Interviewer: The target is a bacterial DUF4268 domain-containing protein: MYSKQEAKQIRQQFWTMFGKRYDRKWMLYDTKLKDVVLKFSFEDRRALVSIDITHEDAIFRAYYYEKLLSLKSILLEEVNNELIFEENYQLESGKIISRVFVMLEGVKIKKQTDWPDVYEFYYENMSKLEAFFIEYKDFIEA

The starting design is a 64-residue minibinder: QEKKKVSPEELKKFLKEFFEQYEEGVKKYFGGKPLDIDTLLIVFARQNNFELEDVLNVYEKYFA

Computed backbone of the complex, before any changes:
Amino acid sequence: MYSKQEAKQIRQQFWTMFGKRYDRKWMLYDTKLKDVVLKFSFEDRRALVSIDITHEDAIFRAYYYEKLLSLKSILLEEVNNELIFEENYQLESGKIISRVFVMLEGVKIKKQTDWPDVYEFYYENMSKLEAFFIEYKDFIEA
Amino acid sequence: QEKKKVSPEELKKFLKEFFEQYEEGVKKYFGGKPLDIDTLLIVFARQNNFELEDVLNVYEKYFA
Repeated sequence: MYSKQEAKQIRQQFWTMFGKRYDRKWMLYDTKLKDVVLKFSFEDRRALVSIDITHEDAIFRAYYYEKLLSLKSILLEEVNNELIFEENYQLESGKIISRVFVMLEGVKIKKQTDWPDVYEFYYENMSKLEAFFIEYKDFIEA
Repeated sequence: QEKKKVSPEELKKFLKEFFEQYEEGVKKYFGGKPLDIDTLLIVFARQNNFELEDVLNVYEKYFA
């Protein structure tokens, strides 16, 4: 059992090493679309790669989610055929977002032997997701 | 999913309320730049579980 300070240090080390492992700058929140972000997450026992729509206003959140739904077959083919589409995804904070994501289950951030598998999962899926987003950004934005 | 049956008059009222909310939001968040109307109508229909054809007919008759 790790202390709260040790858990924070492990999480910081995890992300620091990920950033050093690949000589690459990820798009993430810098999508040029308000409240649409590409995100790496590590939740309890699972790692995620996702497109998040974080608008507080439900109409605009649903608008951009509908744009992604209209591209579902392309997303499944070009990014990952296991993508999950959740219009109402509740974050740990209680905030509701829309999320299109793929996950790697059965991994723990405190188990360092899992880290290479998570890093490769992140790299492969985010690379494809960014390529998709660049190609379809104008359609999603319109 | 089960689609709701709603009169054209009720649908017109709900769609008007939706557009009022949308117009307030687009001014607040996007400087008044309009979004794609077809996508907005699909969202309205899906969120309220209305038939899209019914929504399109009411839109064309009263709002277009």

Where do they meet?

Designer: Mainly along a target helix that offers nonpolar surface at I59, F60, A62, Y63 and Y64, then charge at E66 and K67, with E87 on a nearby loop. The binder covers it with two helices and their connecting loop. Every residue I mention numbered 47 or below is the binder's, and the rest are the target's. All structures and binding outcomes here are model predictions, not experimental measurements.

Interviewer: Each design is compared with its parent, the best so far. What does Q21->A + F30->S do?

Designer: It is predicted to strengthen binding and becomes the parent. Both positions are in the first helix. Residue 21 only grazes the target's I59 before and after. F30 rests against F60 and Y64, which the small serine hardly reaches, and the binder's D36 loses its salt bridge to K67. Y22 gains contact with I59, but the contacts don't clearly explain the improvement, and neither replacement can be credited alone.

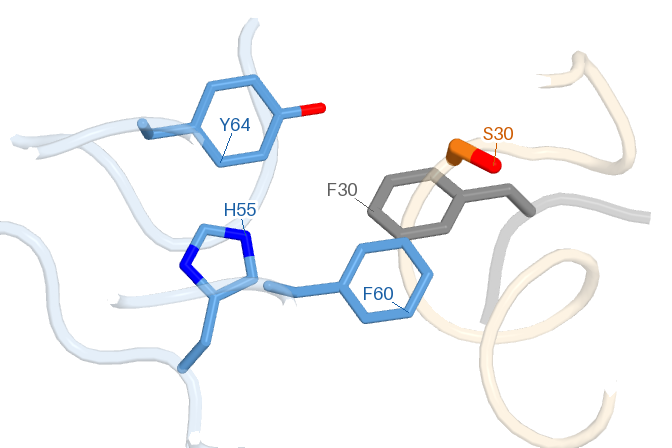
F30->S beside target H55, F60 and Y64, with the old side chain gray, the new one orange and target residues blue. These views use one predicted model apiece and draw its polar contacts as dashes; some don't hold up in repeat predictions, and the text doesn't count them.

Interviewer: How about Y22->W + R46->L?

Designer: Predicted affinity falls sharply, so the parent stays. In the parent, Y22 lies against the target's I59 and F60, while R46, in the second helix, forms salt bridges with E66 and E87. The model cannot place this variant reliably. Leucine has no charge to pair with those glutamates, a plausible cost, though the bulkier tryptophan may contribute.

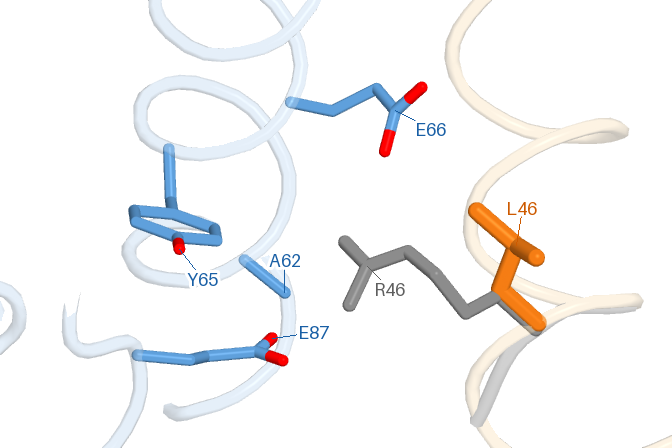
R46->L, overlaid on the parent's pose, with target A62, Y65, E66 and E87.

Interviewer: And F14->L + S30->Q?

Designer: Predicted binding is about the same, and neither replacement is kept. Position 14 makes no lasting target contact either way. Q30 reaches F60, as does the binder's V26, and Y29 gains a hydrogen bond to the backbone of the target's E56. Extra contacts don't necessarily make a better design.

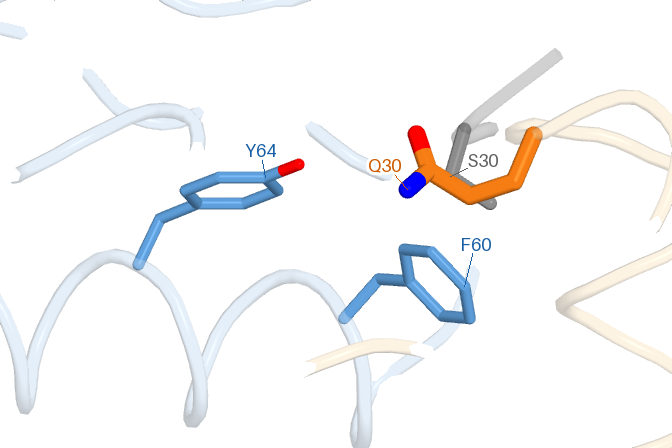
S30->Q near target F60 and Y64.

Interviewer: What happens with Q47->M?

Designer: Predicted affinity rises, and M47 is carried forward. This second-helix position gives up a hydrogen bond to the target's E87 and instead settles against A58, I59 and A62. R46 also gains a hydrogen bond to the A62 backbone. Flexible, nonpolar methionine probably gains more by covering that patch than glutamine does from a bond for which water competes.

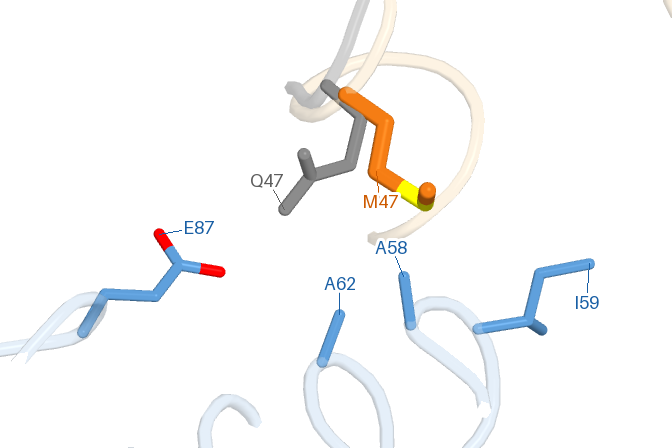
Q47->M among target A58, I59, A62 and E87.

Interviewer: What comes of F14->K + S30->L?

Designer: By the model, this design is more likely to bind, and it becomes the parent. Leucine leans on the target's F60, which serine only brushes, while position 14 still has no stable contact. Y22 loses I59, and M47 loses A62. Covering an aromatic ring with leucine is a reasonable explanation, but its effect isn't separated from the lysine's.

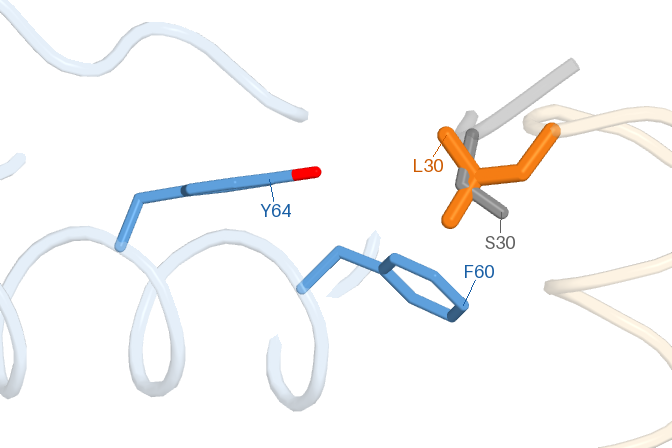
S30->L beside target F60 and Y64.

Interviewer: What about L35->V, in the binder's loop?

Designer: It is predicted to weaken binding greatly and is dropped. Leucine spans the target's F60 and Y63, whereas the shorter valine reaches only Y63. D36 loses its backbone hydrogen bond to A142, and R46 loses its bond to A62 and its close fit against E66. Despite gains elsewhere, shortening this side chain seems to unsettle the wider interface.

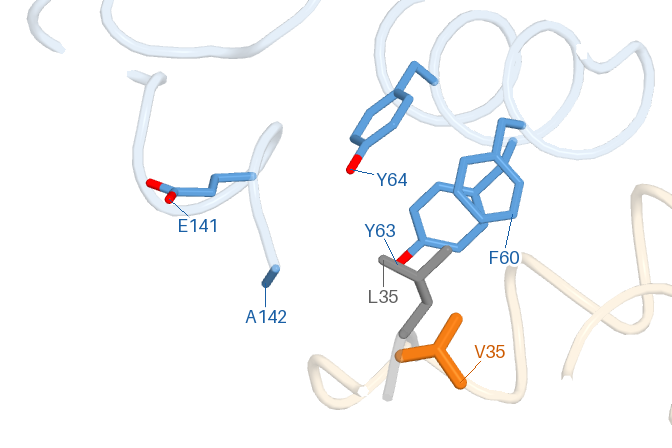
L35->V with target F60, Y63, Y64, E141 and A142.

Interviewer: How does Y22->W + L35->R fare?

Designer: Far worse than the parent in predicted affinity. Tryptophan extends position 22's contact from F60 to I59 and Y63, but R35 keeps only Y63, and the binder's Y29 comes away from the target's H55 and D57. A charged side chain may suit the aromatic surface poorly, though either replacement could be responsible.

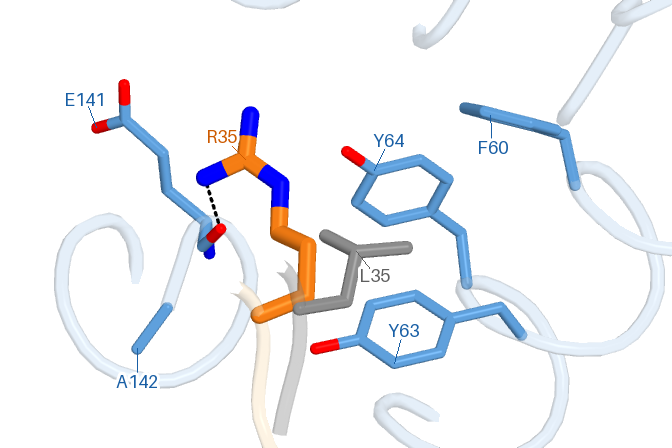
L35->R with target F60, Y63, Y64, E141 and A142.

Interviewer: And D36->N?

Designer: Predicted affinity is essentially unchanged, so D36 stays. Asparagine preserves this loop position's contact and backbone hydrogen bond with the target's Y63. The backbone bond to A142 disappears, while M47 regains A62. That suggests neither the negative charge nor the A142 bond is essential.

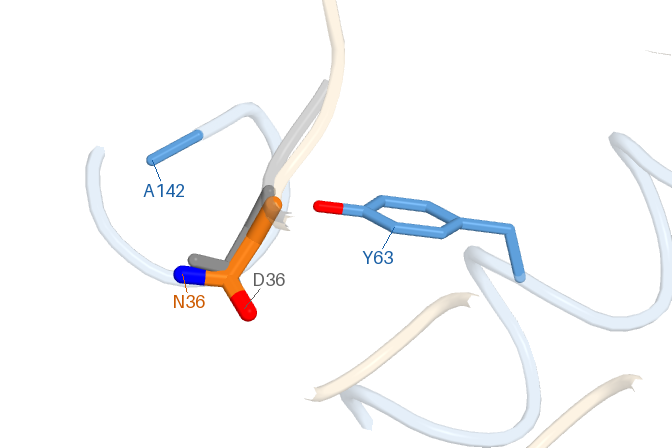
D36->N beside target Y63 and A142.

Interviewer: What does F18->I + L40->D give?

Designer: A design much less likely to bind, by the model, and it is set aside. In the parent, F18 in the first helix touches the target's I59, and L40 in the second touches Y63. The variant has no dependable placement from which to read contacts. Burying aspartate's charge is generally costly, and losing the phenyl ring could also disturb the interface or the binder's fold.

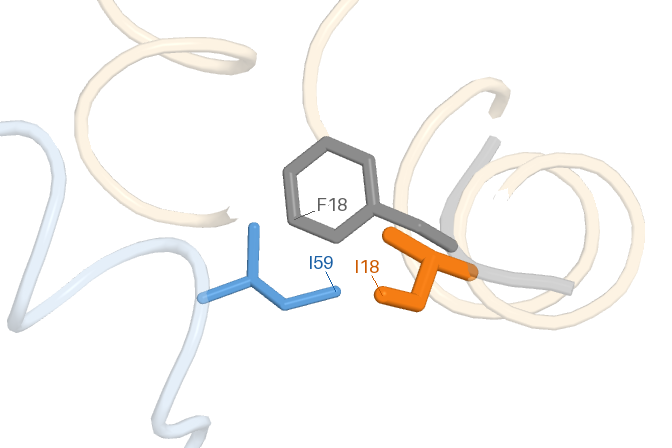
F18->I, overlaid on the parent's pose, next to target I59.

Interviewer: What is the result of M47->Y?

Designer: Predicted affinity drops steeply, and methionine stays. Tyrosine meets the target's A62 instead of A58 and I59, and neighbouring R46 loses its hydrogen bond to A62 and its snug contact with E66. The rigid ring apparently cannot follow the surface as methionine does.

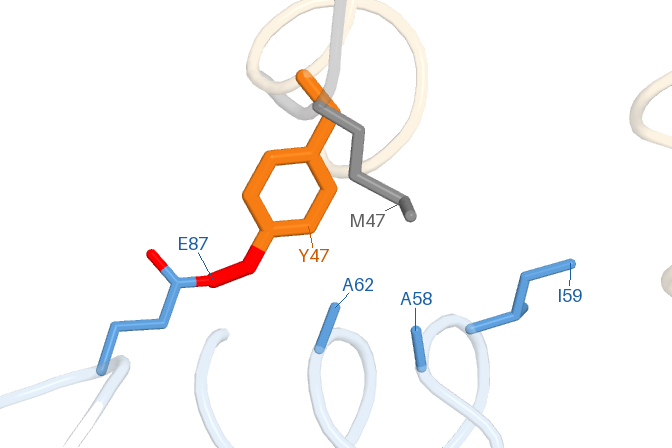
M47->Y among target A58, I59, A62 and E87.

Interviewer: How about F18->N + R46->N?

Designer: The pair is predicted to weaken binding severely and isn't kept. The model finds no convincing arrangement for the complex. Small, neutral asparagine offers neither F18's broad nonpolar face for I59 nor R46's reach and charge for E66 and E87. Either loss could matter, and this design cannot distinguish them.

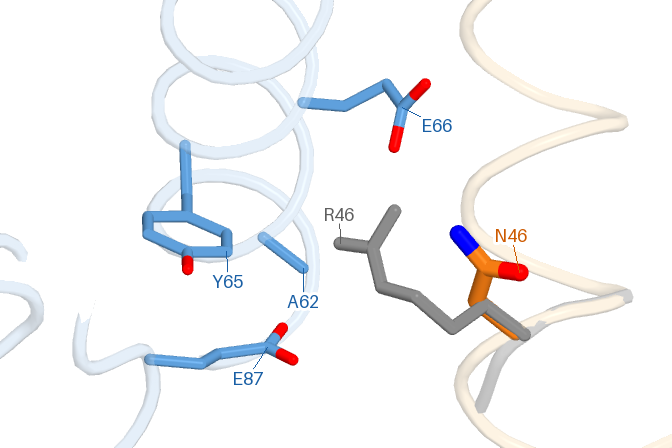
R46->N, overlaid on the parent's pose, with target A62, Y65, E66 and E87.

Interviewer: And Y22->F?

Designer: Predicted affinity falls a long way, so tyrosine remains. Only a hydroxyl is removed, and the ring still touches the target's F60 while adding I59. However, L35 loses F60, and R46 loses its A62 bond and its close fit against E66. The binder may sit differently, but the contacts don't show why the hydroxyl matters.

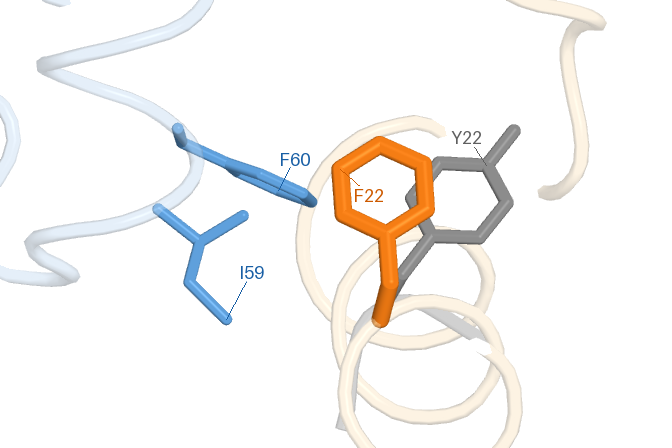
Y22->F beside target I59 and F60.

Interviewer: What happens with L35->F?

Designer: The model makes binding much less likely, and the parent stands. Phenylalanine retains the target's F60 and Y63 and adds Y64. D36's bond to A142 goes, but that also happens with D36->N at no evident cost. The contacts therefore don't explain the drop; perhaps the loop accommodates leucine's shape better than a ring.

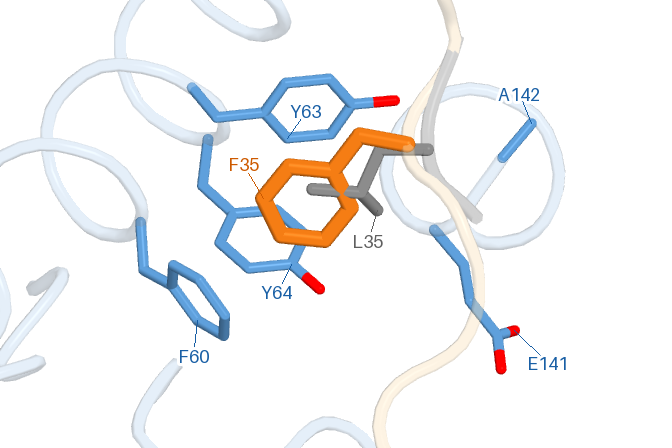
L35->F with target F60, Y63, Y64, E141 and A142.

Interviewer: What about T39->R, in the second helix?

Designer: It is predicted to weaken binding and is not adopted. Arginine touches the same target residues as threonine: Y63, E66 and K67. The A142 bond is lost, while V26, R46 and M47 gain contacts. The position may simply favor a compact side chain, and a positive charge near K67 might add a penalty.

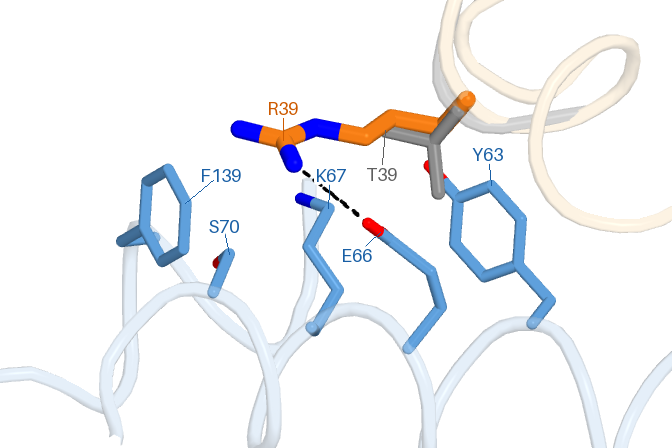
T39->R near target Y63, E66, K67, S70 and F139.

Interviewer: How does L30->A + L35->P do?

Designer: Predicted affinity falls, and both leucines stay. Alanine still touches the target's F60, but proline holds only Y63. New salt bridges, from the binder's K33 to E141 and D36 to K67, evidently don't compensate. Position 35 again loses F60, and proline also constrains the loop backbone, though the alanine may share the blame.

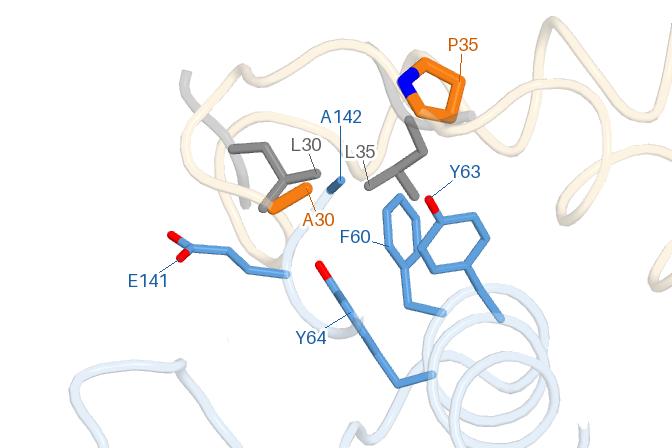
L30->A + L35->P with target F60, Y63, Y64, E141 and A142.

Interviewer: And I42->S + M47->I?

Designer: Binding is predicted to be much weaker, so neither is retained. Serine keeps position 42's contact from the second helix to the target's E66, but I47 leaves A58 and I59 without finding another steady partner. Y22 and Y29 also lose F60. Isoleucine, branched close to the backbone, may lack methionine's reach, and serine may make the helix less stable.

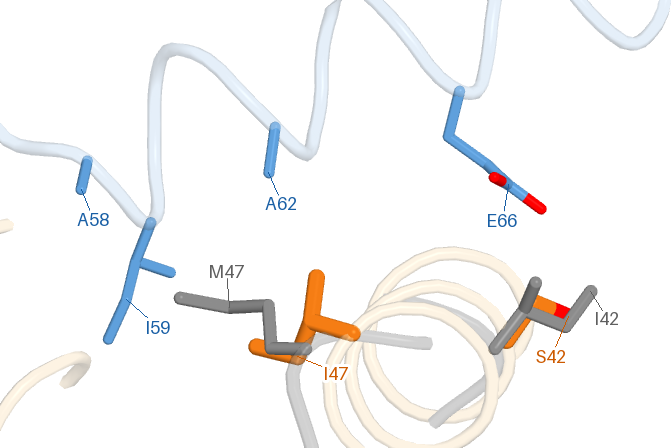
I42->S + M47->I near target A58, I59, A62 and E66.

Interviewer: What comes of L30->I + L35->F?

Designer: This design is far less likely to bind than the parent, by the model. Unlike leucine, I30 has no consistent hold on the target's F60. F35 again adds Y64 to F60 and Y63, while Y29 loses D57. Since L35->F alone causes a large predicted drop, isoleucine's share is uncertain.

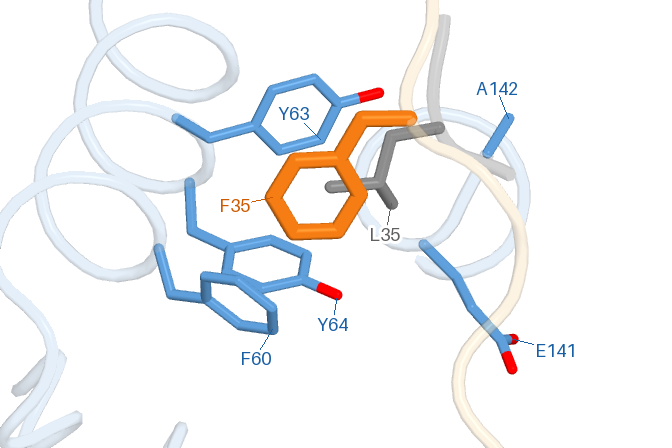
L35->F beside target F60, Y63, Y64, E141 and A142.

Interviewer: What does Y29->N + T39->Y do?

Designer: It lowers predicted affinity, and the parent is unchanged. Y29, in the first helix, covers the target's H55, D57 and F60, and asparagine gives all that up. Y39 keeps threonine's partners, adds S70 and F139, and hydrogen-bonds to S70. Either those gains fail to offset the lost ring, or bulk at 39 is itself unfavorable.

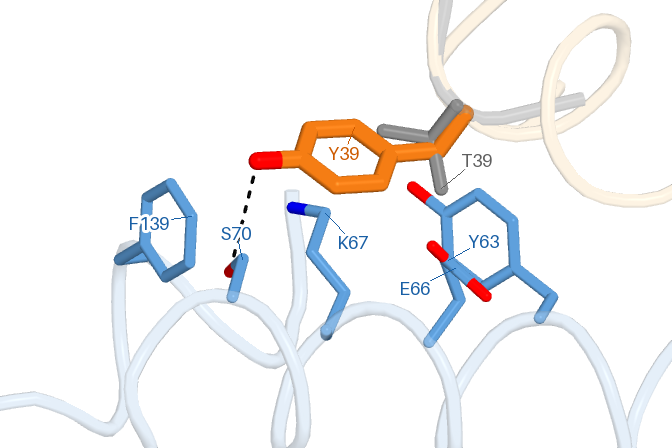
T39->Y near target Y63, E66, K67, S70 and F139.

Interviewer: Which design is best overall?

Designer: The one carrying F14->K + Q21->A + F30->L + Q47->M. Its predicted binding is far stronger than the starting design's, and its interface is confidently modelled. Its sequence is: QEKKKVSPEELKKKLKEFFEAYEEGVKKYLGGKPLDIDTLLIVFARMNNFELEDVLNVYEKYFA

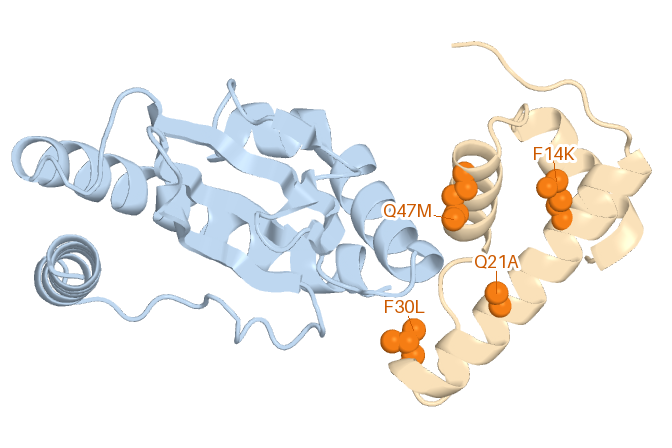
The whole final complex, with the target pale blue, the binder pale orange and side chains that differ from the start as orange spheres.

Interviewer: So what does this target want from a binder?

Designer: The predictions favor closely fitted nonpolar coverage of the target's helix from A58 to Y63. Single replacements give the clearest evidence: flexible methionine at binder position 47 for A58 and I59, leucine at 35 across F60 and Y63, tyrosine over phenylalanine at 22, and threonine over arginine at 39. Position 36 bonds to Y63 through a backbone interaction and accepts aspartate or asparagine.

Paired replacements suggest, less certainly, keeping L30 and Y29 around the target's F60, F18 against I59, L40 against Y63, and positively charged R46 for E66 and E87.

The predictions disfavor shrinking, enlarging or charging position 35, putting tyrosine at 47, and combinations that swap the nonpolar contacts at 18, 29 or 40 for small polar groups. Side-chain shape appears to matter more here than touching additional target residues.